A nanobody against a Synechococcales nucleotidyltransferase domain protein

The target is a nucleotidyltransferase domain-containing protein from Synechococcales. The site spans helices, loops and a short strand, mixing acidic and hydrophobic side chains.

Target sequence: MAALSTLGRIRQARHESWLADLRRKTEEVGQACVKQGIGIEQVLLFGSRARGDFDGHSDVDLIAVGTTQQDAEAVADALADAHLGDDLIAMSRESWQRKARASHPTWRATFSEAVPIFQRGS

Starting nanobody: QVQLQESGGGLVQPGGSLRLSCAASGFRLSRRNVSWVRQAPGEGREWVSTIKRRNGKKYYADSVEGRFTIARDNVKNTLYLLMDSLKSDDTAVYYCARTSLIFKLIEDEYWGQGTQVTVSS

In silico complex, binder last:
């Protein structure tokens, strides 16, 4: 196992700090959704930022999962209003589960790298 | 209910211009990335242009760059495609869609019924 360079350690610390900040902001949105009776289930980060191979210009790509499609749309609206995410994809629980089992190369890659940043409950 | 309805297509001469409109309901255009996509007879869908939600940045396919302009009117909740210097290769049904800028994830977007653009002499 090769040790990270000094630049590599700095980049990793910045990513961890950035991700922690994103989780905190997304938690605030998620709790507001719960309080409003919106059926939020989870929010996931995907793309280069989920992989940790991004730069400062990379998009922040989020998937909002709700109990129903209407719930998912409301979650994505709340994320948008909070200025979170460049791409916002809204999925019902059923759609998320179906796509997680799909063999389509794009969806398989997305689900293998997706990082939950909010999950309702424990 | 999310709905998208395109209009403004028609028959034009090569070198002509058209403005397409897409009325959105059930969501705010300012809250999602929105795109124009076209499909010529017997062809697959071709991405044309996207305007990003967050910063309003505009993206174009190489085939239309410099000739087409995407625009969003957040008050009217309407997306536009201003098409100049039209060529016969631009003949297609044009759809507006709510899409991811990771364009390989297009299966979750909503589509309109489309509007026909025909460029011929």
């Amino acid at each position: 196992m090769a040790a990270l360079s000094t630049l590599g350690r700095i980049r990793q610390a910045r990513h961890e700090s950035w991700l922690a900040d994103l989780r905190r902001k997304t938690e605030e949105v998620g709790q507001a959704c719960v309080k409003q009776g919106i059926g939020i289930e989870q929010v996931l980060l995907f793309g280069s930022r989920a992989r940790g191979d991004f730069d400062g210009h990379s998009d922040v790509d989020l998937i909002a999962v709700g109990t129903t499609q209407q719930d998912a749309e409301a979650v994505a609206d709340a994320l948008a209003d909070a200025h979170l995410g460049d791409d916002l994809i809204a999925m019902s629980r059923e759609s998320w589960q179906r796509k997680a089992r799909a063999s389509h190369p794009t969806w398989r890659a997305t689900f293998s790298e997706a990082v939950p940043i909010f999950q309702r409950g424990s | 209910q999310v709905q998208l309805q395109e209009s403004g297509g028609g028959l034009v001469q090569p070198g002509g211009s058209l403005r397409l409109s897409c009325a959105a309901s059930g969501f705010r255009l300012s809250r999602r990335n929105v795109s124009w996509v076209r499909q010529a007879p017997g062809e697959g869908r071709e991405w044309v242009s996207t305007i990003k939600r967050r910063n309003g940045k505009k993206y174009y396919a190489d085939s239309v760059e410099g000739r087409f302009t995407i625009a969003r009117d957040n008050v009217k909740n309407t997306l536009y495609l201003l098409m100049d210097s039209l060529k016969s290769d631009d003949t297609a049904v044009y759809y507006c869609a709510r899409t991811s800028l990771i364009f390989k994830l297009i299966e979750d977007e909503y589509w309109g019924q489309g509007t026909q653009v025909t460029v011929s002499s």

The structures here are modeled, so every effect on binding should be read as a prediction. Numbering runs sequentially along each chain, without an antibody scheme. All mutations are in the binder, and each trial is compared with the baseline, meaning the best design so far.

1. Methionine in place of Ile102, with threonine in place of Asp108, is predicted to be neutral. In CDR3, Ile102 only grazes target Asp87, whereas methionine lies against target Phe46, Ile89, Trp107 and Thr110. Threonine gives up Asp108's salt bridge to target Lys99 and its packing with Trp107. Gain and loss may cancel, and neither mutation is kept.

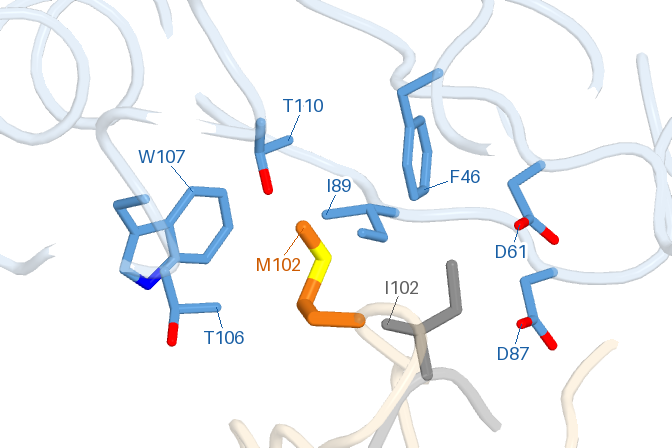
Methionine (orange) in place of Ile102 (gray), with target residues in blue, including Phe46, Ile89 and Trp107. These views use one predicted model apiece and draw its polar contacts as dashes; a bond that most other predictions lack is treated as absent in the text.

2. With histidine in place of Asn33, glycine in place of Arg53 and isoleucine in place of Leu101, computed binding goes down. In CDR1, His33 retains the hydrogen bond to target Asp87, but Ile101 loses its backbone bond to that residue as the binder shifts. In CDR2, glycine forfeits Arg53's packing against target Ala80 and Leu88 and its bonds to the Leu84 and Gly85 backbone, plausibly the main cost.

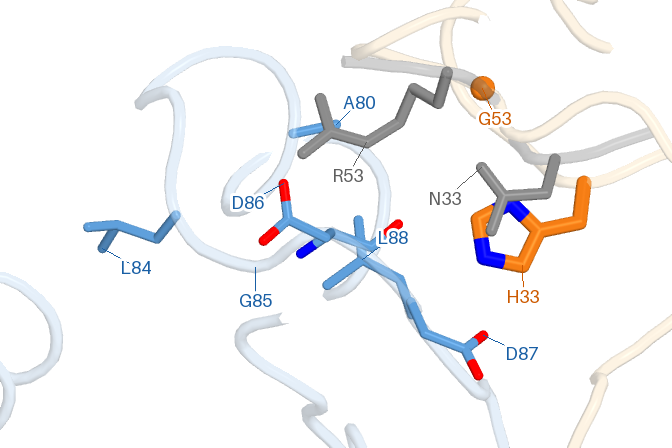
Glycine in place of Arg53 and histidine in place of Asn33, with target Ala80, Asp87 and Leu88.

3. A design with lysine in place of Arg28, histidine in place of Arg31 and lysine in place of Arg54 outperforms in silico and becomes the baseline. His31 replaces salt bridges to the target's helical Asp77 and Asp81 with hydrogen bonds, still resting on Asp77 and Ala80. Lys54 keeps the salt bridge to target Asp86 and adds packing there, while position 28 has no stable partner either way. A better fit may outweigh binder Arg32's lost links to target Asp77 and the Glu73 backbone.

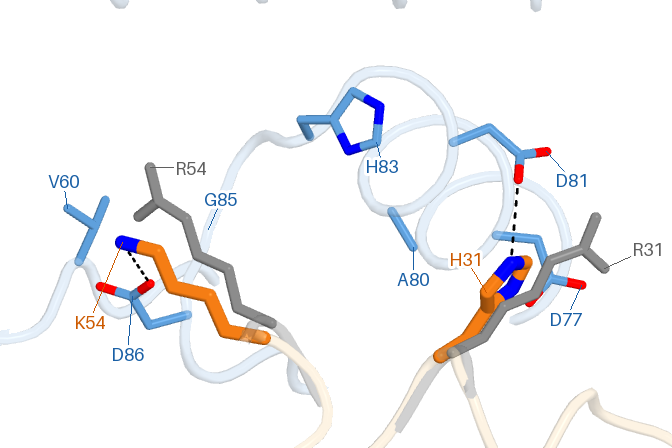
Histidine in place of Arg31 and lysine in place of Arg54, with target Asp77, Asp81 and Asp86.

4. Putting phenylalanine in place of Ser100, leucine in place of Ile102 and arginine in place of Phe103 is predicted to be beneficial, and all three are kept. The binder repositions, and position 100 trades a hydrogen bond to target Asp87 for packing against Ile89 and Trp107. Leu102 reaches target Phe46, Thr106, Trp107 and Thr110. Unlike the unengaged Phe103, Arg103 lies along target Thr106 and Ala109 and pairs with Glu113, although the target's positive Arg51 is close. Hydrophobic burial and the new salt bridge may both contribute.

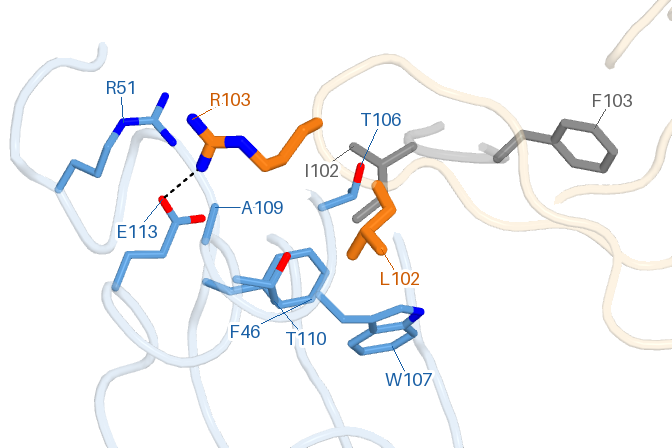
Leucine in place of Ile102 and arginine in place of Phe103, with target Phe46, Trp107 and Glu113.

5. With asparagine in place of His31 and tyrosine in place of Phe100, the nanobody is predicted to bind more weakly. Tyrosine meets target Ile89 and Trp107 as phenylalanine does. Asn31 touches only target Ala80, so the missing hydrogen bonds to Asp77 and Asp81 are the likelier cause.

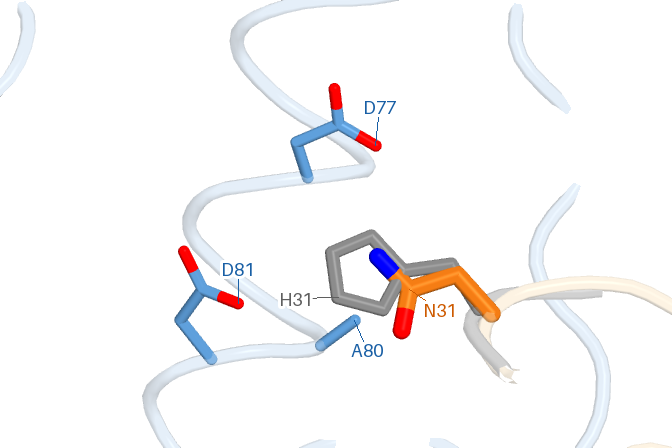
Asparagine in place of His31, with target Asp77, Ala80 and Asp81.

6. Glycine in place of Thr99, isoleucine in place of Leu101 and aspartate in place of Glu109 together underperform in silico. Position 101 loses its backbone bond to target Asp87, and position 109 its faint contact with Ile89 and Ala90. Binder Phe100 also leaves target Trp107, and binder Leu102 leaves Thr110. Position 99 has no lasting contact before or after, but glycine may loosen CDR3.

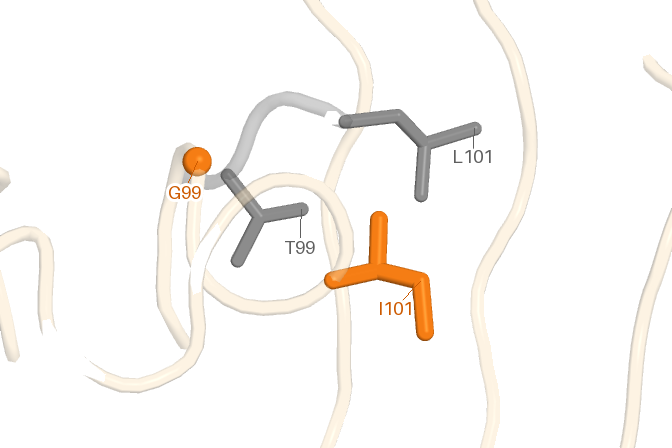
Isoleucine in place of Leu101 and glycine in place of Thr99, with the old binder overlaid on the new pose and no target residue near enough to draw.

7. Tyrosine in place of Lys28, combined with lysine in place of Arg32, is predicted to be strongly deleterious. Position 28 goes from brushing target Asp81 to resting against Asp77. Arg32, which in this baseline bridges target Glu73 and Asp77, gives way to a lysine that bridges only Glu73 and touches Leu88. The binder moves, and its Leu102 loses target Phe46, Thr106 and Trp107, suggesting that CDR1 helps position CDR3.

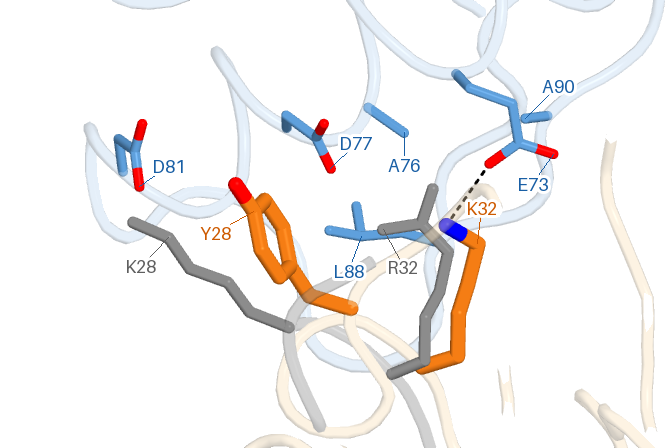
Lysine in place of Arg32 and tyrosine in place of Lys28, with target Glu73, Asp77 and Leu88.

8. With lysine in place of Arg32, proline in place of Lys54 and valine in place of Phe100, computed binding falls. Lys32 exchanges both salt bridges for a hydrogen bond to the target's Leu88 backbone, and Pro54 touches target Asp86 without pairing with its charge. Valine still meets target Ile89 and Trp107, which points toward the lost salt bridges as the problem.

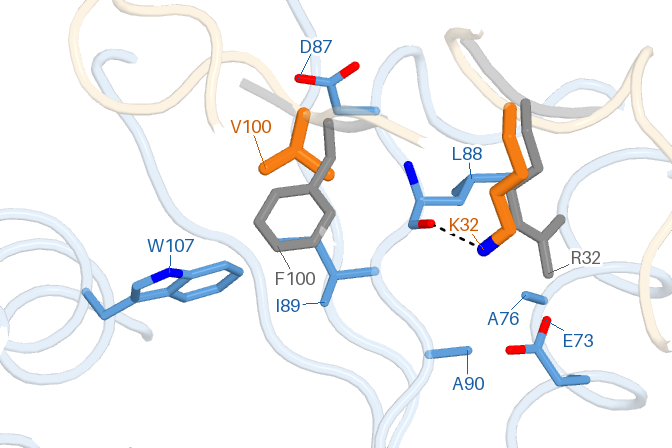
Lysine in place of Arg32 and valine in place of Phe100, with target Glu73, Leu88, Ile89 and Trp107.

9. Glutamate in place of Lys57 and isoleucine in place of Leu101 give a design predicted to bind more tightly, and it becomes the baseline. Neither residue at CDR2 position 57 engages the target, and this time Ile101 preserves the backbone bond to target Asp87. The benefit may be indirect: binder Lys54 gains a salt bridge to target Asp59 and a bond to the target's His57 backbone, while binder Arg53 switches a hydrogen bond from Leu84 to Ala80.

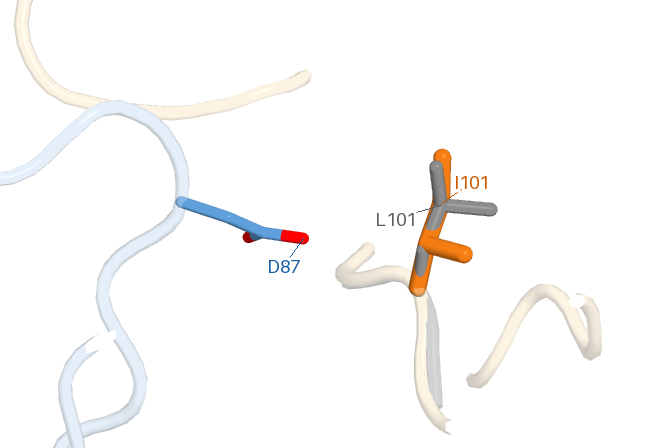
Isoleucine in place of Leu101, with target Asp87.

10. With valine in place of Arg53 and alanine in place of Arg98, computed binding goes down sharply. In the baseline, Arg53 bonds to the target backbone at Ala80 and Gly85 and lies against Ala80 and Leu88, while Arg98 in CDR3 pairs with target Glu73. The mutant cannot be placed reliably, so its contacts are unknown, but one or both arginines probably anchor the complex.

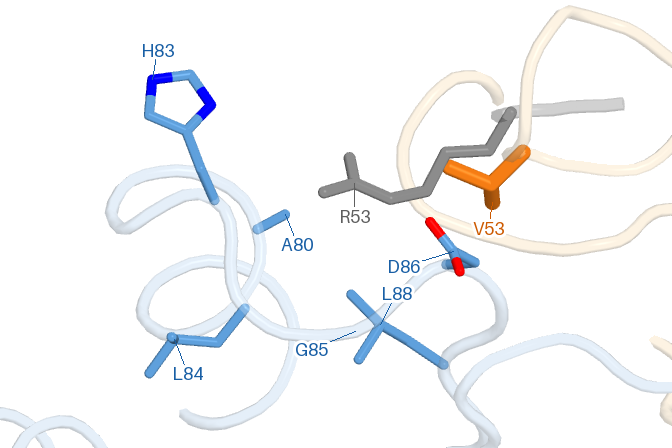
Valine in place of Arg53, with target Ala80, Gly85 and Leu88.

11. Asparagine in place of Arg32 plus histidine in place of Asn33 underperforms by a wide margin in silico. His33 keeps the hydrogen bond to target Asp87 and adds packing, but the short, neutral Asn32 cannot replace the salt bridge to target Glu73. Binder Arg53 also lets go of target Ala80. This again suggests a role for arginine's reach and charge at position 32.

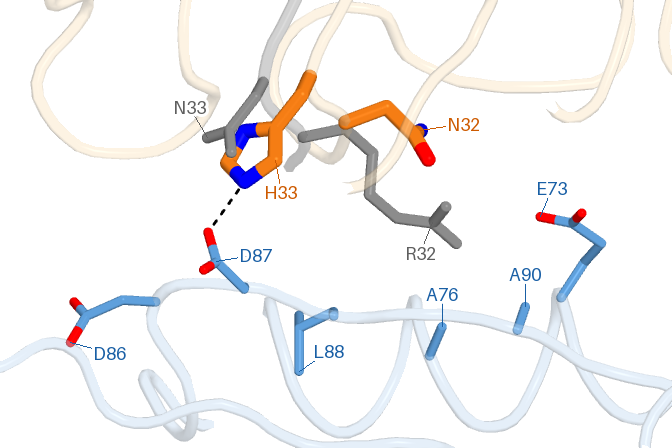
Histidine in place of Asn33 and asparagine in place of Arg32, with target Glu73 and Asp87.

12. With glycine in place of Lys104 and aspartate in place of Glu109, computed binding goes up, and both CDR3 mutations are carried forward. Lys104 has no stable partner in the baseline, Glu109 only skims target Ile89 and Ala90, and neither replacement engages the target. The binder's framework Val2 now meets target Glu73, but the contacts otherwise leave the gain unexplained.

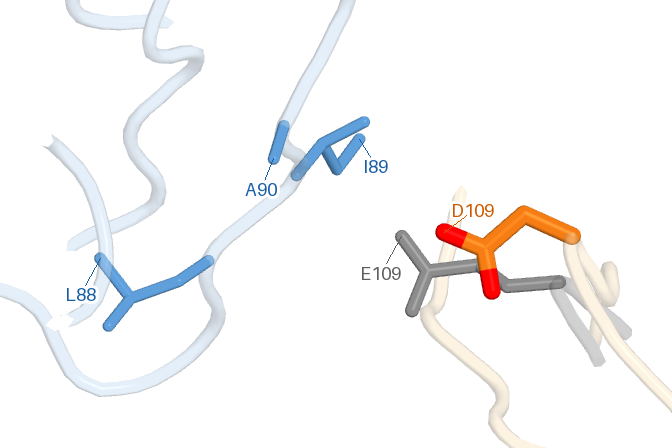
Aspartate in place of Glu109, with target Leu88, Ile89 and Ala90.

13. A design with tyrosine in place of Lys54 and tryptophan in place of Phe100 is predicted to bind far more weakly. Tyr54 rests on target His83, abandoning lysine's contacts with His57, Asp59 and Asp86. Trp100 retains target Ile89 but loses Trp107. Lost charge at one position and excess bulk at the other could both matter.

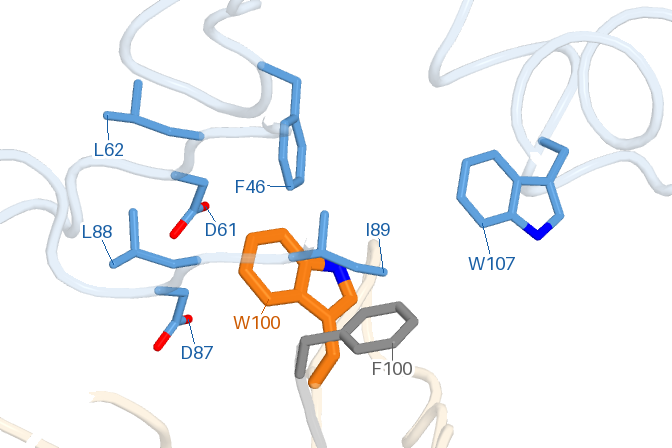
Tryptophan in place of Phe100, with target Phe46, Ile89 and Trp107.

14. Aspartate in place of Asn55, with asparagine in place of Phe100, is predicted to be deleterious. Position 55 in CDR2 has no persistent contact either way. Asn100 touches target Ile89 but not Trp107, and binder Ile101 loses its backbone bond to Asp87. A small polar side chain seems poorly suited to this hydrophobic patch.

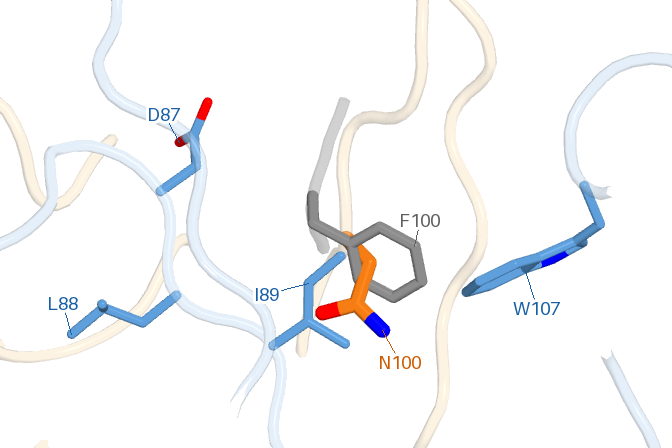
Asparagine in place of Phe100, with target Ile89 and Trp107.

15. Serine in place of His31, tyrosine in place of Arg103 and glutamine in place of Tyr110 send computed binding steeply down. Ser31 holds target Asp77 but loses Ala80 and Asp81. Tyr103 hydrogen-bonds to target Glu113 and the Ala109 backbone but cannot form a salt bridge, and Gln110 drops marginal contacts with target Gln69 and Glu73. New links from binder Lys28 to target Asp77 and Asp81 apparently do not compensate.

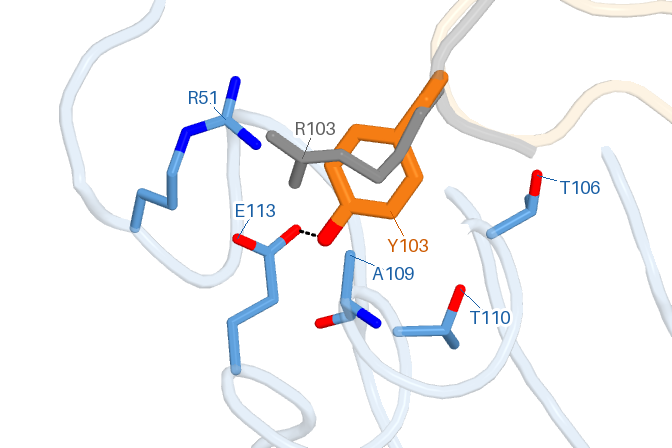
Tyrosine in place of Arg103, with target Arg51, Ala109 and Glu113.

16. With isoleucine in place of Phe100 and glycine in place of Leu102, the design underperforms in silico. Ile100 keeps target Ile89 and picks up Phe46 and Asp87, but misses Trp107. Glycine has no side chain to replace leucine against target Phe46, Thr106 and Trp107, probably leaving that patch poorly covered. Binder Lys54 also loses its links to target His57 and Asp59.

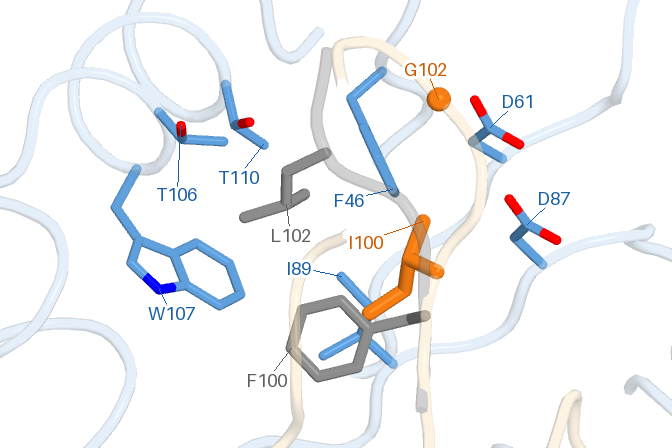
Isoleucine in place of Phe100 and glycine in place of Leu102, with target Phe46, Ile89 and Trp107.

The best design comes from trial 12 and carries the mutations of trials 3, 4, 9 and 12. It is predicted to bind far more tightly than the starting nanobody, with a confidently modeled interface.

Final sequence: QVQLQESGGGLVQPGGSLRLSCAASGFKLSHRNVSWVRQAPGEGREWVSTIKRKNGEKYYADSVEGRFTIARDNVKNTLYLLMDSLKSDDTAVYYCARTFILRGLIEDDYWGQGTQVTVSS

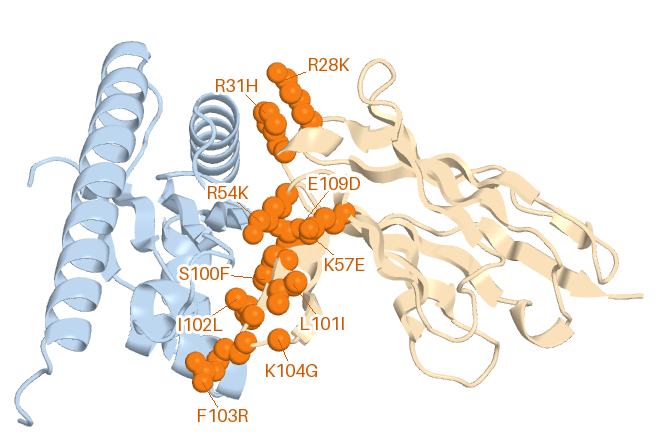
The final complex, with the target pale blue, the binder pale orange and side chains that differ from the start as orange spheres.

The predictions favor positive side chains facing the target's acids: binder Arg32 and Arg98 at Glu73, Lys52 and Lys54 at Asp59, and Arg103 at Glu113. They also favor binder His31 hydrogen-bonding to both Asp77 and Asp81, and binder Arg53 gripping the target backbone. In CDR3, hydrophobic Phe100 and Leu102 cover the target's Phe46, Ile89 and Trp107 patch, while the Ile101 backbone bonds to target Asp87.

Because the mutations come in groups, these individual preferences are inferences. The predictions argue against replacing the binder's arginines at 32, 53, 98 and 103, even with lysine at 32, and against removing the charge at 54 or shrinking His31. They also favor keeping target Trp107 covered, which argues against asparagine or tryptophan at binder position 100 and glycine at 102.